Q: The target is a proline hydroxylase from Pseudomonadota: MSPDWEAIRRRIDERGFAVAPAMLDAGTCAAIAAGYADDGLYRSRVVMRRHSFGEGEYKYFSYPLPAPVQRLRESVYPELAPLANLWAERLGWDSRFPAAHADYLEQCHAAGQTRPTPLVLSYGPGDYNRLHQDLYGDLHFPVQMAVLLTDPAEFEGGEFVLTETQARKQNRAEVISLRQGDAVLFAVNQRPVASKNGYSRVTMRHGVSTVRSGHRRTLGVIFHDAR

The starting binder is a nanobody, numbered sequentially along its chain: QVQLQESGGGTVQPGGSLKLSCSAAPELYSELNDMGWFRQAPGQEREFVAGIDLPYGGKYYADSVKGRFTISRDNAMNAVYLQMNSVKAEDTAVYYCAAREDAGNYLEEDDVDYWGQGTQVTVSS

Structure prediction before any mutation:
């Protein structure tokens, strides 16, 4: 059954995020999670403590991406690009986002951003990811996707957390529950919010709360390449 | 130590044009979300002029300068620019580059992390 992308775009626009259920089946989730052990699939491994990002680690894929990861990137990007262009118009951005992901990657590569950004994050007990934004180089797609690869019955804690900041207000948080194979789609840095005279901007950050027990693996799907 | 360097200030006739530049050290620039300009005329409070969102290039302006001033960025040069056109006597001020690391709403004086030393712009006949 195809996702209702119009409703998903509306939720991202209104709330900064949306949940897309069952983007990957359980077998595919397990295969991607098991592949974390195969360093040959990845171009780099990051230990979060060494960079003050939190605790745990993640690995960025090399090209060619695993087929299910490639398919997600290529099929989801065109559904998000209309929203990204709407945000660009509302906030006066320089960037415009072409309909096909391959064309967007050509823009990234022409700007020297040639390294793939899809990644798998691995958390054990005590691990967490600090609130942050995933910006790489000069060109950034404004929406990102995360897919929970691990059945939530296999860990405790490790919730996806999204925060929103407006000037002169305390931060607002959302705690987002996912099942295995569900995706959350969320604003990376900012989103427009209606105001009397057009649009203002709110700041978005995301992270992962402390895993209290078990292990959590997440597929991150970022639509721009890195420098 | 100097983290933001302004240049381009000077004297300009009413109706004329002037371009201000502000550069940041590369390691600082990579951590910034917004840069922009404030100005302060003698005896007045410092006021916002223009700002730019470095990740996406979104521009925003004080009402008093809309249509006359244009802010831009060059991420390769770690710099932002303020093109001042159709200048008026009221534009006479010291212009300060301002920068903020955190993404937030638009720049306000209270949430600026780094200030430049200021550059004088004088609009006179």

A: All structures and effects on binding here are computed estimates that have not been tested by experiment.

Q: Should I expect D102E in the binder to leave binding intact, or change it?

A: Leave it intact, according to the prediction. D102 in CDR3 only grazes target R205, while the longer glutamate rests against it and forms a salt bridge. That extra contact brings no clear benefit, so the starting design remains the baseline.

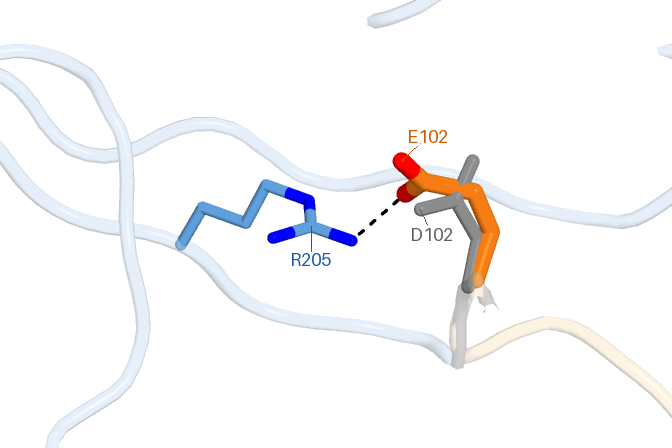
D102E beside target R205, with the old side chain gray, the new one orange and the target blue. Dashes in these pictures mark polar contacts in a single prediction; some don't hold up in repeat predictions, and the text doesn't count them.

Q: Does binding go down after Y56G+G58D+D102N?

A: Yes, predicted binding falls sharply. In CDR2, Y56 nestles against target W93, H140, P142, N189 and Q190, and shares a backbone hydrogen bond with target D94. Binder G58 and D102 touch the target only lightly. This design cannot be placed reliably on the target. Losing the aromatic ring is a plausible cause, but the substitutions are not separated. None is kept.

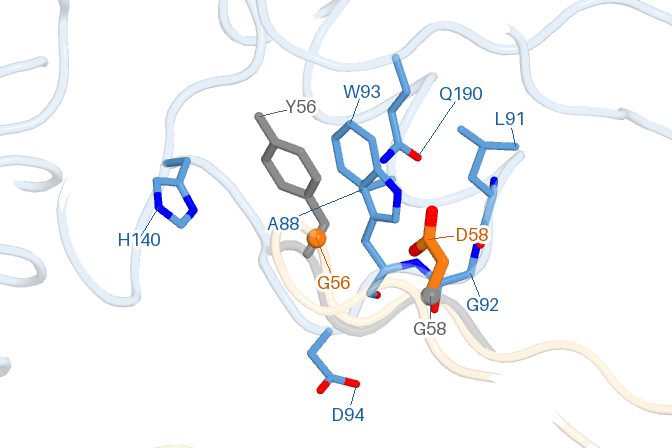
Y56G+G58D laid onto the baseline's pose, with target A88, L91, G92, W93, D94, H140 and Q190.

Q: Suppose P55S were present. Would this be a poorer binder?

A: Yes, it is predicted to be poorer. P55 in CDR2 has a backbone hydrogen bond to target H140, whereas serine merely brushes target D138, H140 and N189. Hydrogen bonds from binder N33 to target N189 and binder A103 to target T203 also disappear. A small, flexible residue may support the loop less well, and the baseline stays.

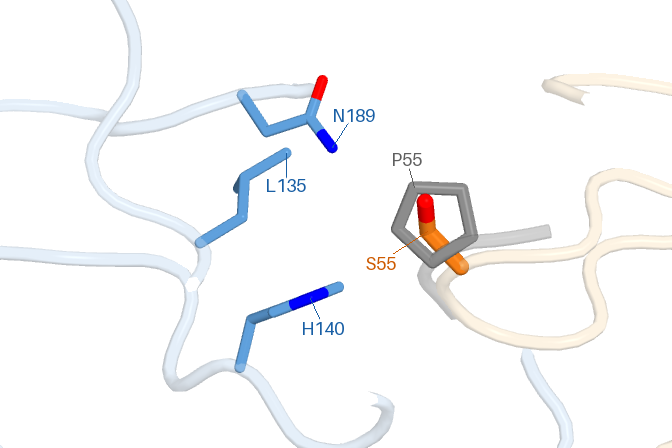
P55S near target L135, H140 and N189.

Q: How does Y56K look for binding?

A: Very poor; modelled binding deteriorates greatly. Tyrosine's broad contact around target W93, H140 and P142 gives way to an uncertain placement of the binder. A flexible, charged lysine probably cannot stand in for a flat ring against these ring-bearing residues. Y56 stays.

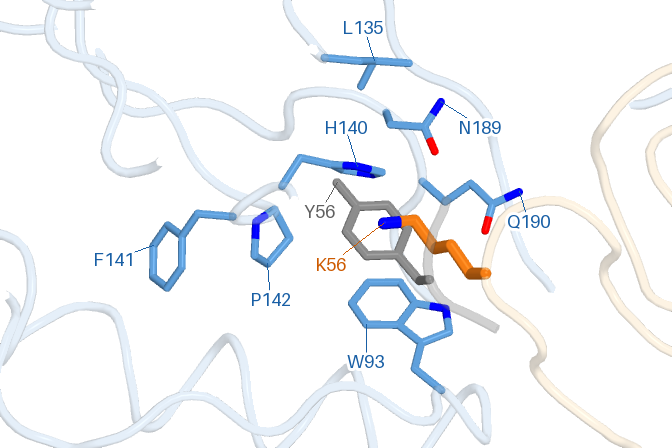
Y56K among target W93, L135, H140, F141, P142, N189 and Q190.

Q: Should I expect D53N to preserve binding, or change it?

A: Change it, for the worse, in the prediction. D53 in CDR2 hydrogen-bonds to target Q190, and with asparagine no dependable arrangement emerges. The amide keeps roughly the same shape but drops the charge and turns an acceptor into a donor. That suggests the carboxylate matters, perhaps because target R201 is also close. The substitution is dropped.

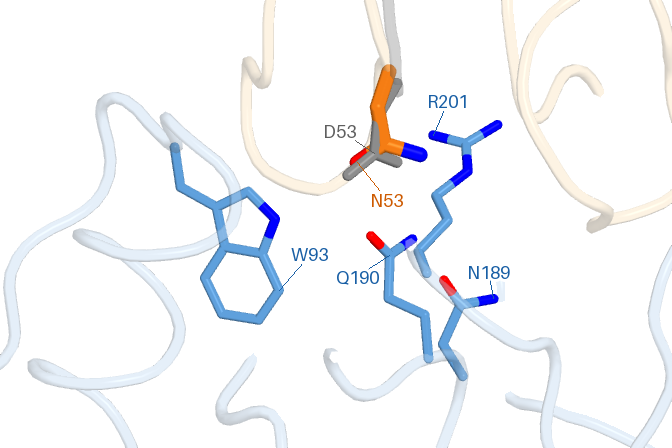
D53N with target W93, N189, Q190 and R201.

Q: And after D53L, does binding go down?

A: Yes, it is expected to drop steeply. Leucine's side chain cannot make aspartate's hydrogen bond to target Q190, and the complex is too uncertain to assign new contacts. A greasy group beside target Q190 and R201 probably suits this polar spot even less than asparagine does. D53 stays.

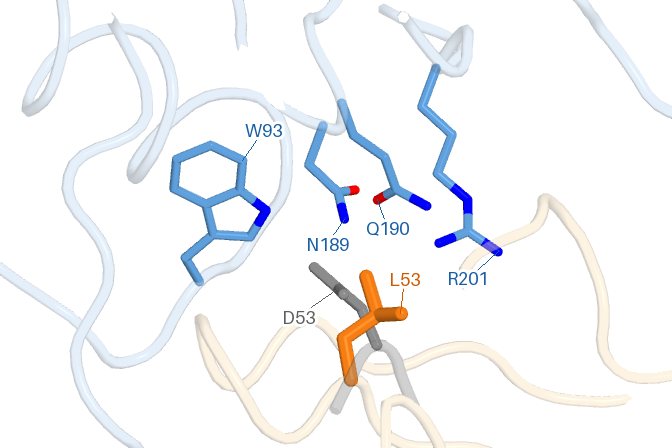
D53L with target W93, N189, Q190 and R201.

Q: Suppose the binder carried D34A. Would it bind more weakly?

A: Yes, more weakly in the model. D34 in CDR1 forms a salt bridge with target R201. Alanine has neither the charge nor the reach for that, and the design has no well-defined fit. The charge pair probably helps anchor the binder, and the baseline keeps it.

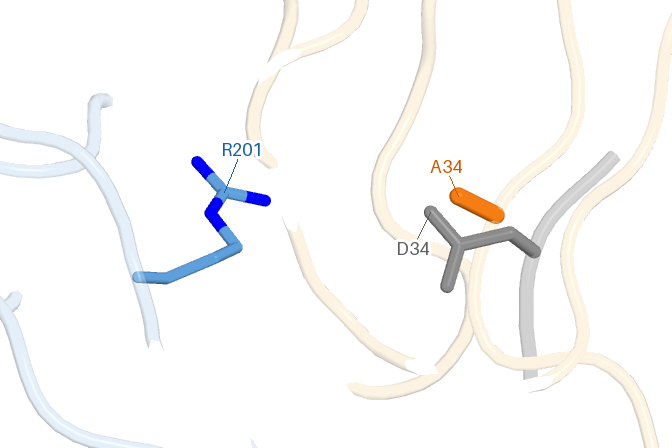
D34A beside target R201.

Q: How does K59Y look?

A: Poor; predicted binding declines. K59 in CDR2 skims target G92 and D94, while tyrosine leans on D94 and hydrogen-bonds to it. Binder D53 gains a salt bridge with target R201, and binder G57 a backbone hydrogen bond with target D94, though binder Y106 loses its packing against target S200. These mostly added contacts do not explain the decline. The baseline is unchanged.

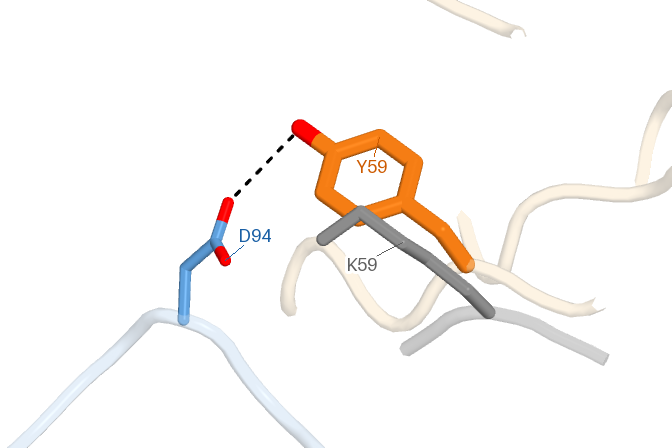
K59Y beside target D94.

Q: Should I expect N33Q+P55H+D102E to leave binding as it is, or change it?

A: Change it, for the better, by the prediction. In CDR1, Q33 preserves the hydrogen bond to target N189. Where proline had a backbone hydrogen bond to target H140, H55 hydrogen-bonds to that residue and lies against both it and N189. Binder E102 goes well beyond aspartate's light touch, with a salt bridge to target R205, a hydrogen bond to T203 and packing against T165 and A167.

Other CDR3 contacts shift too. Binder A103 gains a backbone hydrogen bond with target A167 and settles against target R201 and V202. Binder G104 loses its bond to target T203, and binder Y106 leaves target S200 and R201. Since D102E alone changes little, the gain probably needs at least one of its partners. All three enter the new baseline.

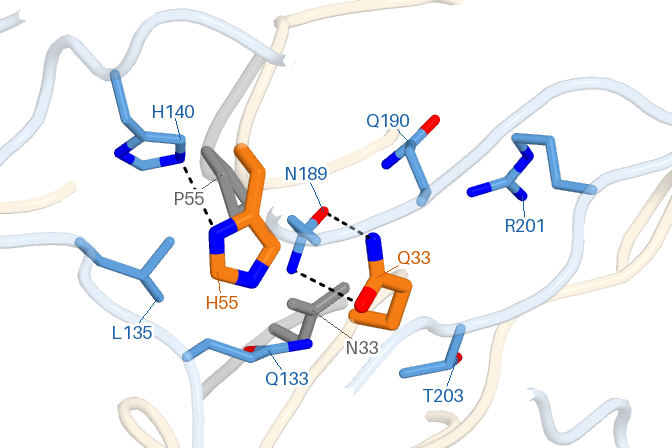
N33Q+P55H with target Q133, L135, H140, N189, Q190, R201 and T203.

Q: On that baseline, does K59R bring binding down?

A: No, computed binding stays about level. Lysine hardly reaches target G92 and D94, while arginine forms a salt bridge with D94. The cost of pulling water away from the charges may offset their attraction. The baseline keeps K59.

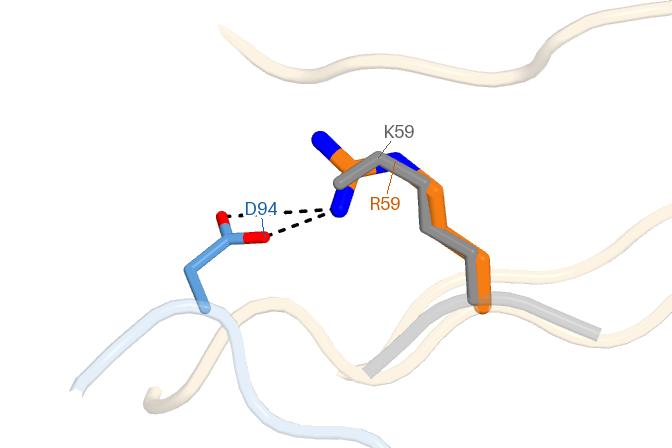
K59R beside target D94.

Q: Suppose D34F were present. Would the binder be poorer?

A: Yes, far poorer in the prediction. Phenylalanine cannot replace the salt bridge to target R201, and no trustworthy bound arrangement appears. Like alanine, it removes the charge, and its bulky ring may also crowd this polar site. D34 stays.

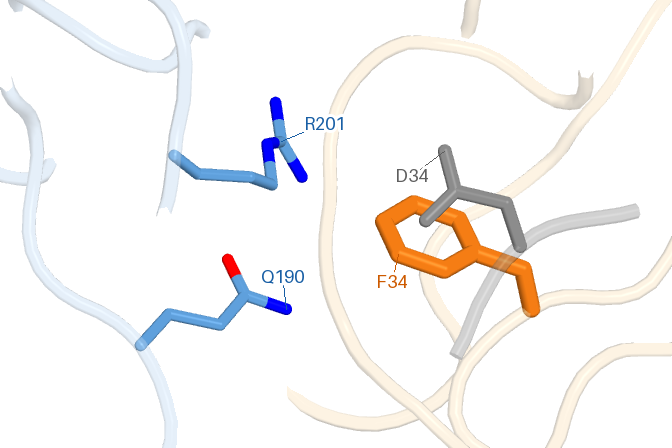
D34F near target Q190 and R201.

Q: How does Q33H+D34E+Y56N look for binding?

A: Very poor; expected binding is much weaker. In the baseline, Q33 hydrogen-bonds to target N189, D34 pairs with target R201, and Y56 covers the patch around target W93. The replacements' contacts cannot be read with confidence. Losing the ring fits the other Y56 results, but the histidine or the longer acid could also contribute. None is carried forward.

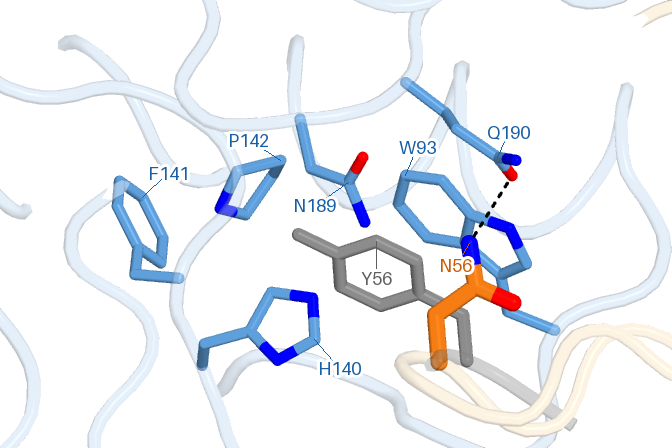
Y56N among target W93, H140, F141, P142, N189 and Q190.

Q: Should I expect N105D to leave binding intact, or alter it?

A: Alter it, for the better, in the model. At this CDR3 position, asparagine and aspartate both make a backbone hydrogen bond to target S200, so the contacts do not account for the gain. A negative charge might suit a target surface that carries R168, R201 and R205. N105D joins the baseline.

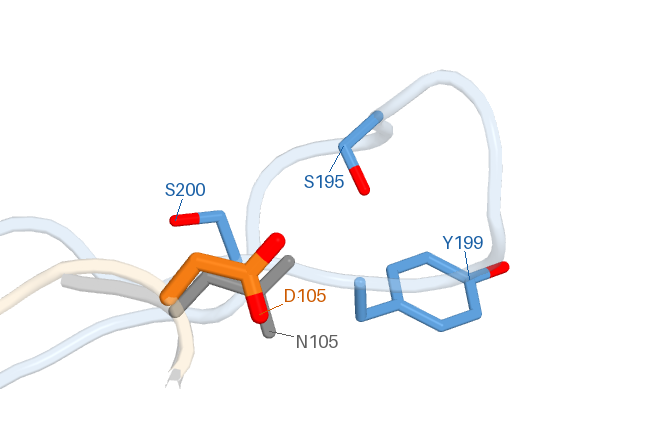
N105D near target S195, Y199 and S200.

Q: Does binding go down after Y106D?

A: No, it is predicted to go up instead. Neither the baseline's tyrosine nor the new aspartate holds a lasting contact with the target from this CDR3 position. Next door, binder D105 gains a hydrogen bond to target S200, while binder G104 loses a backbone hydrogen bond to target R201. The benefit may be indirect, through loop shape or overall charge. Y106D is kept.

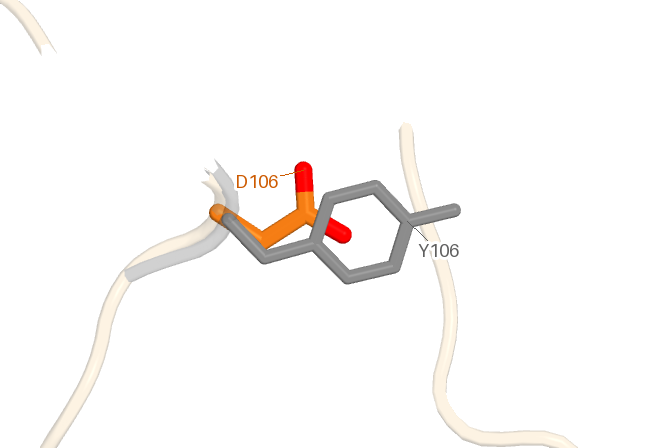
Y106D, with no target residue close enough to be drawn.

Q: Suppose L54P+K59R were added. Would that make a poorer binder?

A: No, a better one, as modelled. Position 54 in CDR2 has no stable target contact as either leucine or proline. K59 has none in this baseline either, but R59 forms a salt bridge with target D94. Binder Q33 trades its hydrogen bond to target N189 for a backbone hydrogen bond to R201 and packing against T203, and binder H55 loses its hydrogen bond to target H140.

Proline may stiffen the loop in a useful shape. However, L54P is not tried alone, and K59R alone is neutral on an earlier baseline, so neither can take the credit. Both are kept.

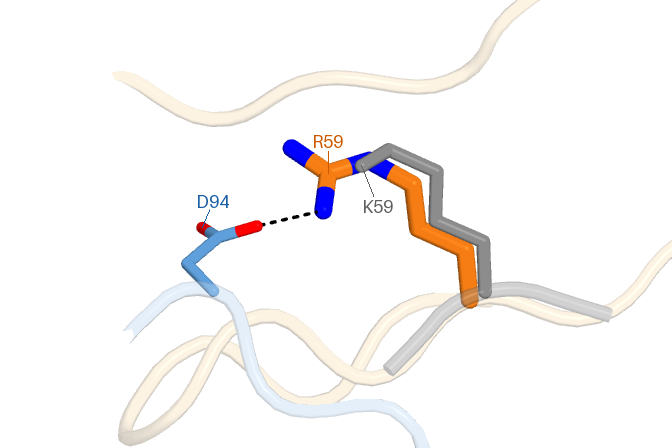
K59R, from L54P+K59R, beside target D94.

Q: Which design is best overall?

A: The one carrying N33Q+L54P+P55H+K59R+D102E+N105D+Y106D. It has a confidently modelled interface and is predicted to bind far better than the start.

Its sequence is: QVQLQESGGGTVQPGGSLKLSCSAAPELYSELQDMGWFRQAPGQEREFVAGIDPHYGGRYYADSVKGRFTISRDNAMNAVYLQMNSVKAEDTAVYYCAAREEAGDDLEEDDVDYWGQGTQVTVSS

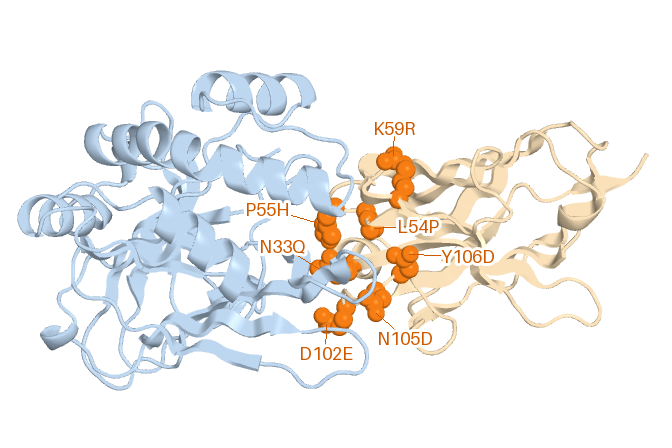
The whole final complex, with the target pale blue, the binder pale orange and side chains that differ from the start as orange spheres.

Q: What does this target want from a binder?

A: The predictions favor tyrosine at binder position 56, against target W93, H140 and P142, with aspartates at 34 and 53 to meet target R201 and Q190. Every design that replaces one of these fares worse.

Around that core, they favor Q33, H55 and E102 as a group: a long amide near target T203, a ring against target H140 and N189, and an acid that reaches target R205. Binder A103 and G104 supply backbone hydrogen bonds to target A167, S200, R201 and T203, and aspartates are preferred at binder 105 and 106. Binder P54 and R59 are favored as a pair, with the arginine joining framework R73 at target D94.

The predictions argue against lysine or loss of the ring at binder 56, uncharged residues at 34 or 53 (especially bulky hydrophobic ones), serine at 55 and tyrosine at 59. An added salt bridge or hydrogen bond does not by itself ensure better predicted binding.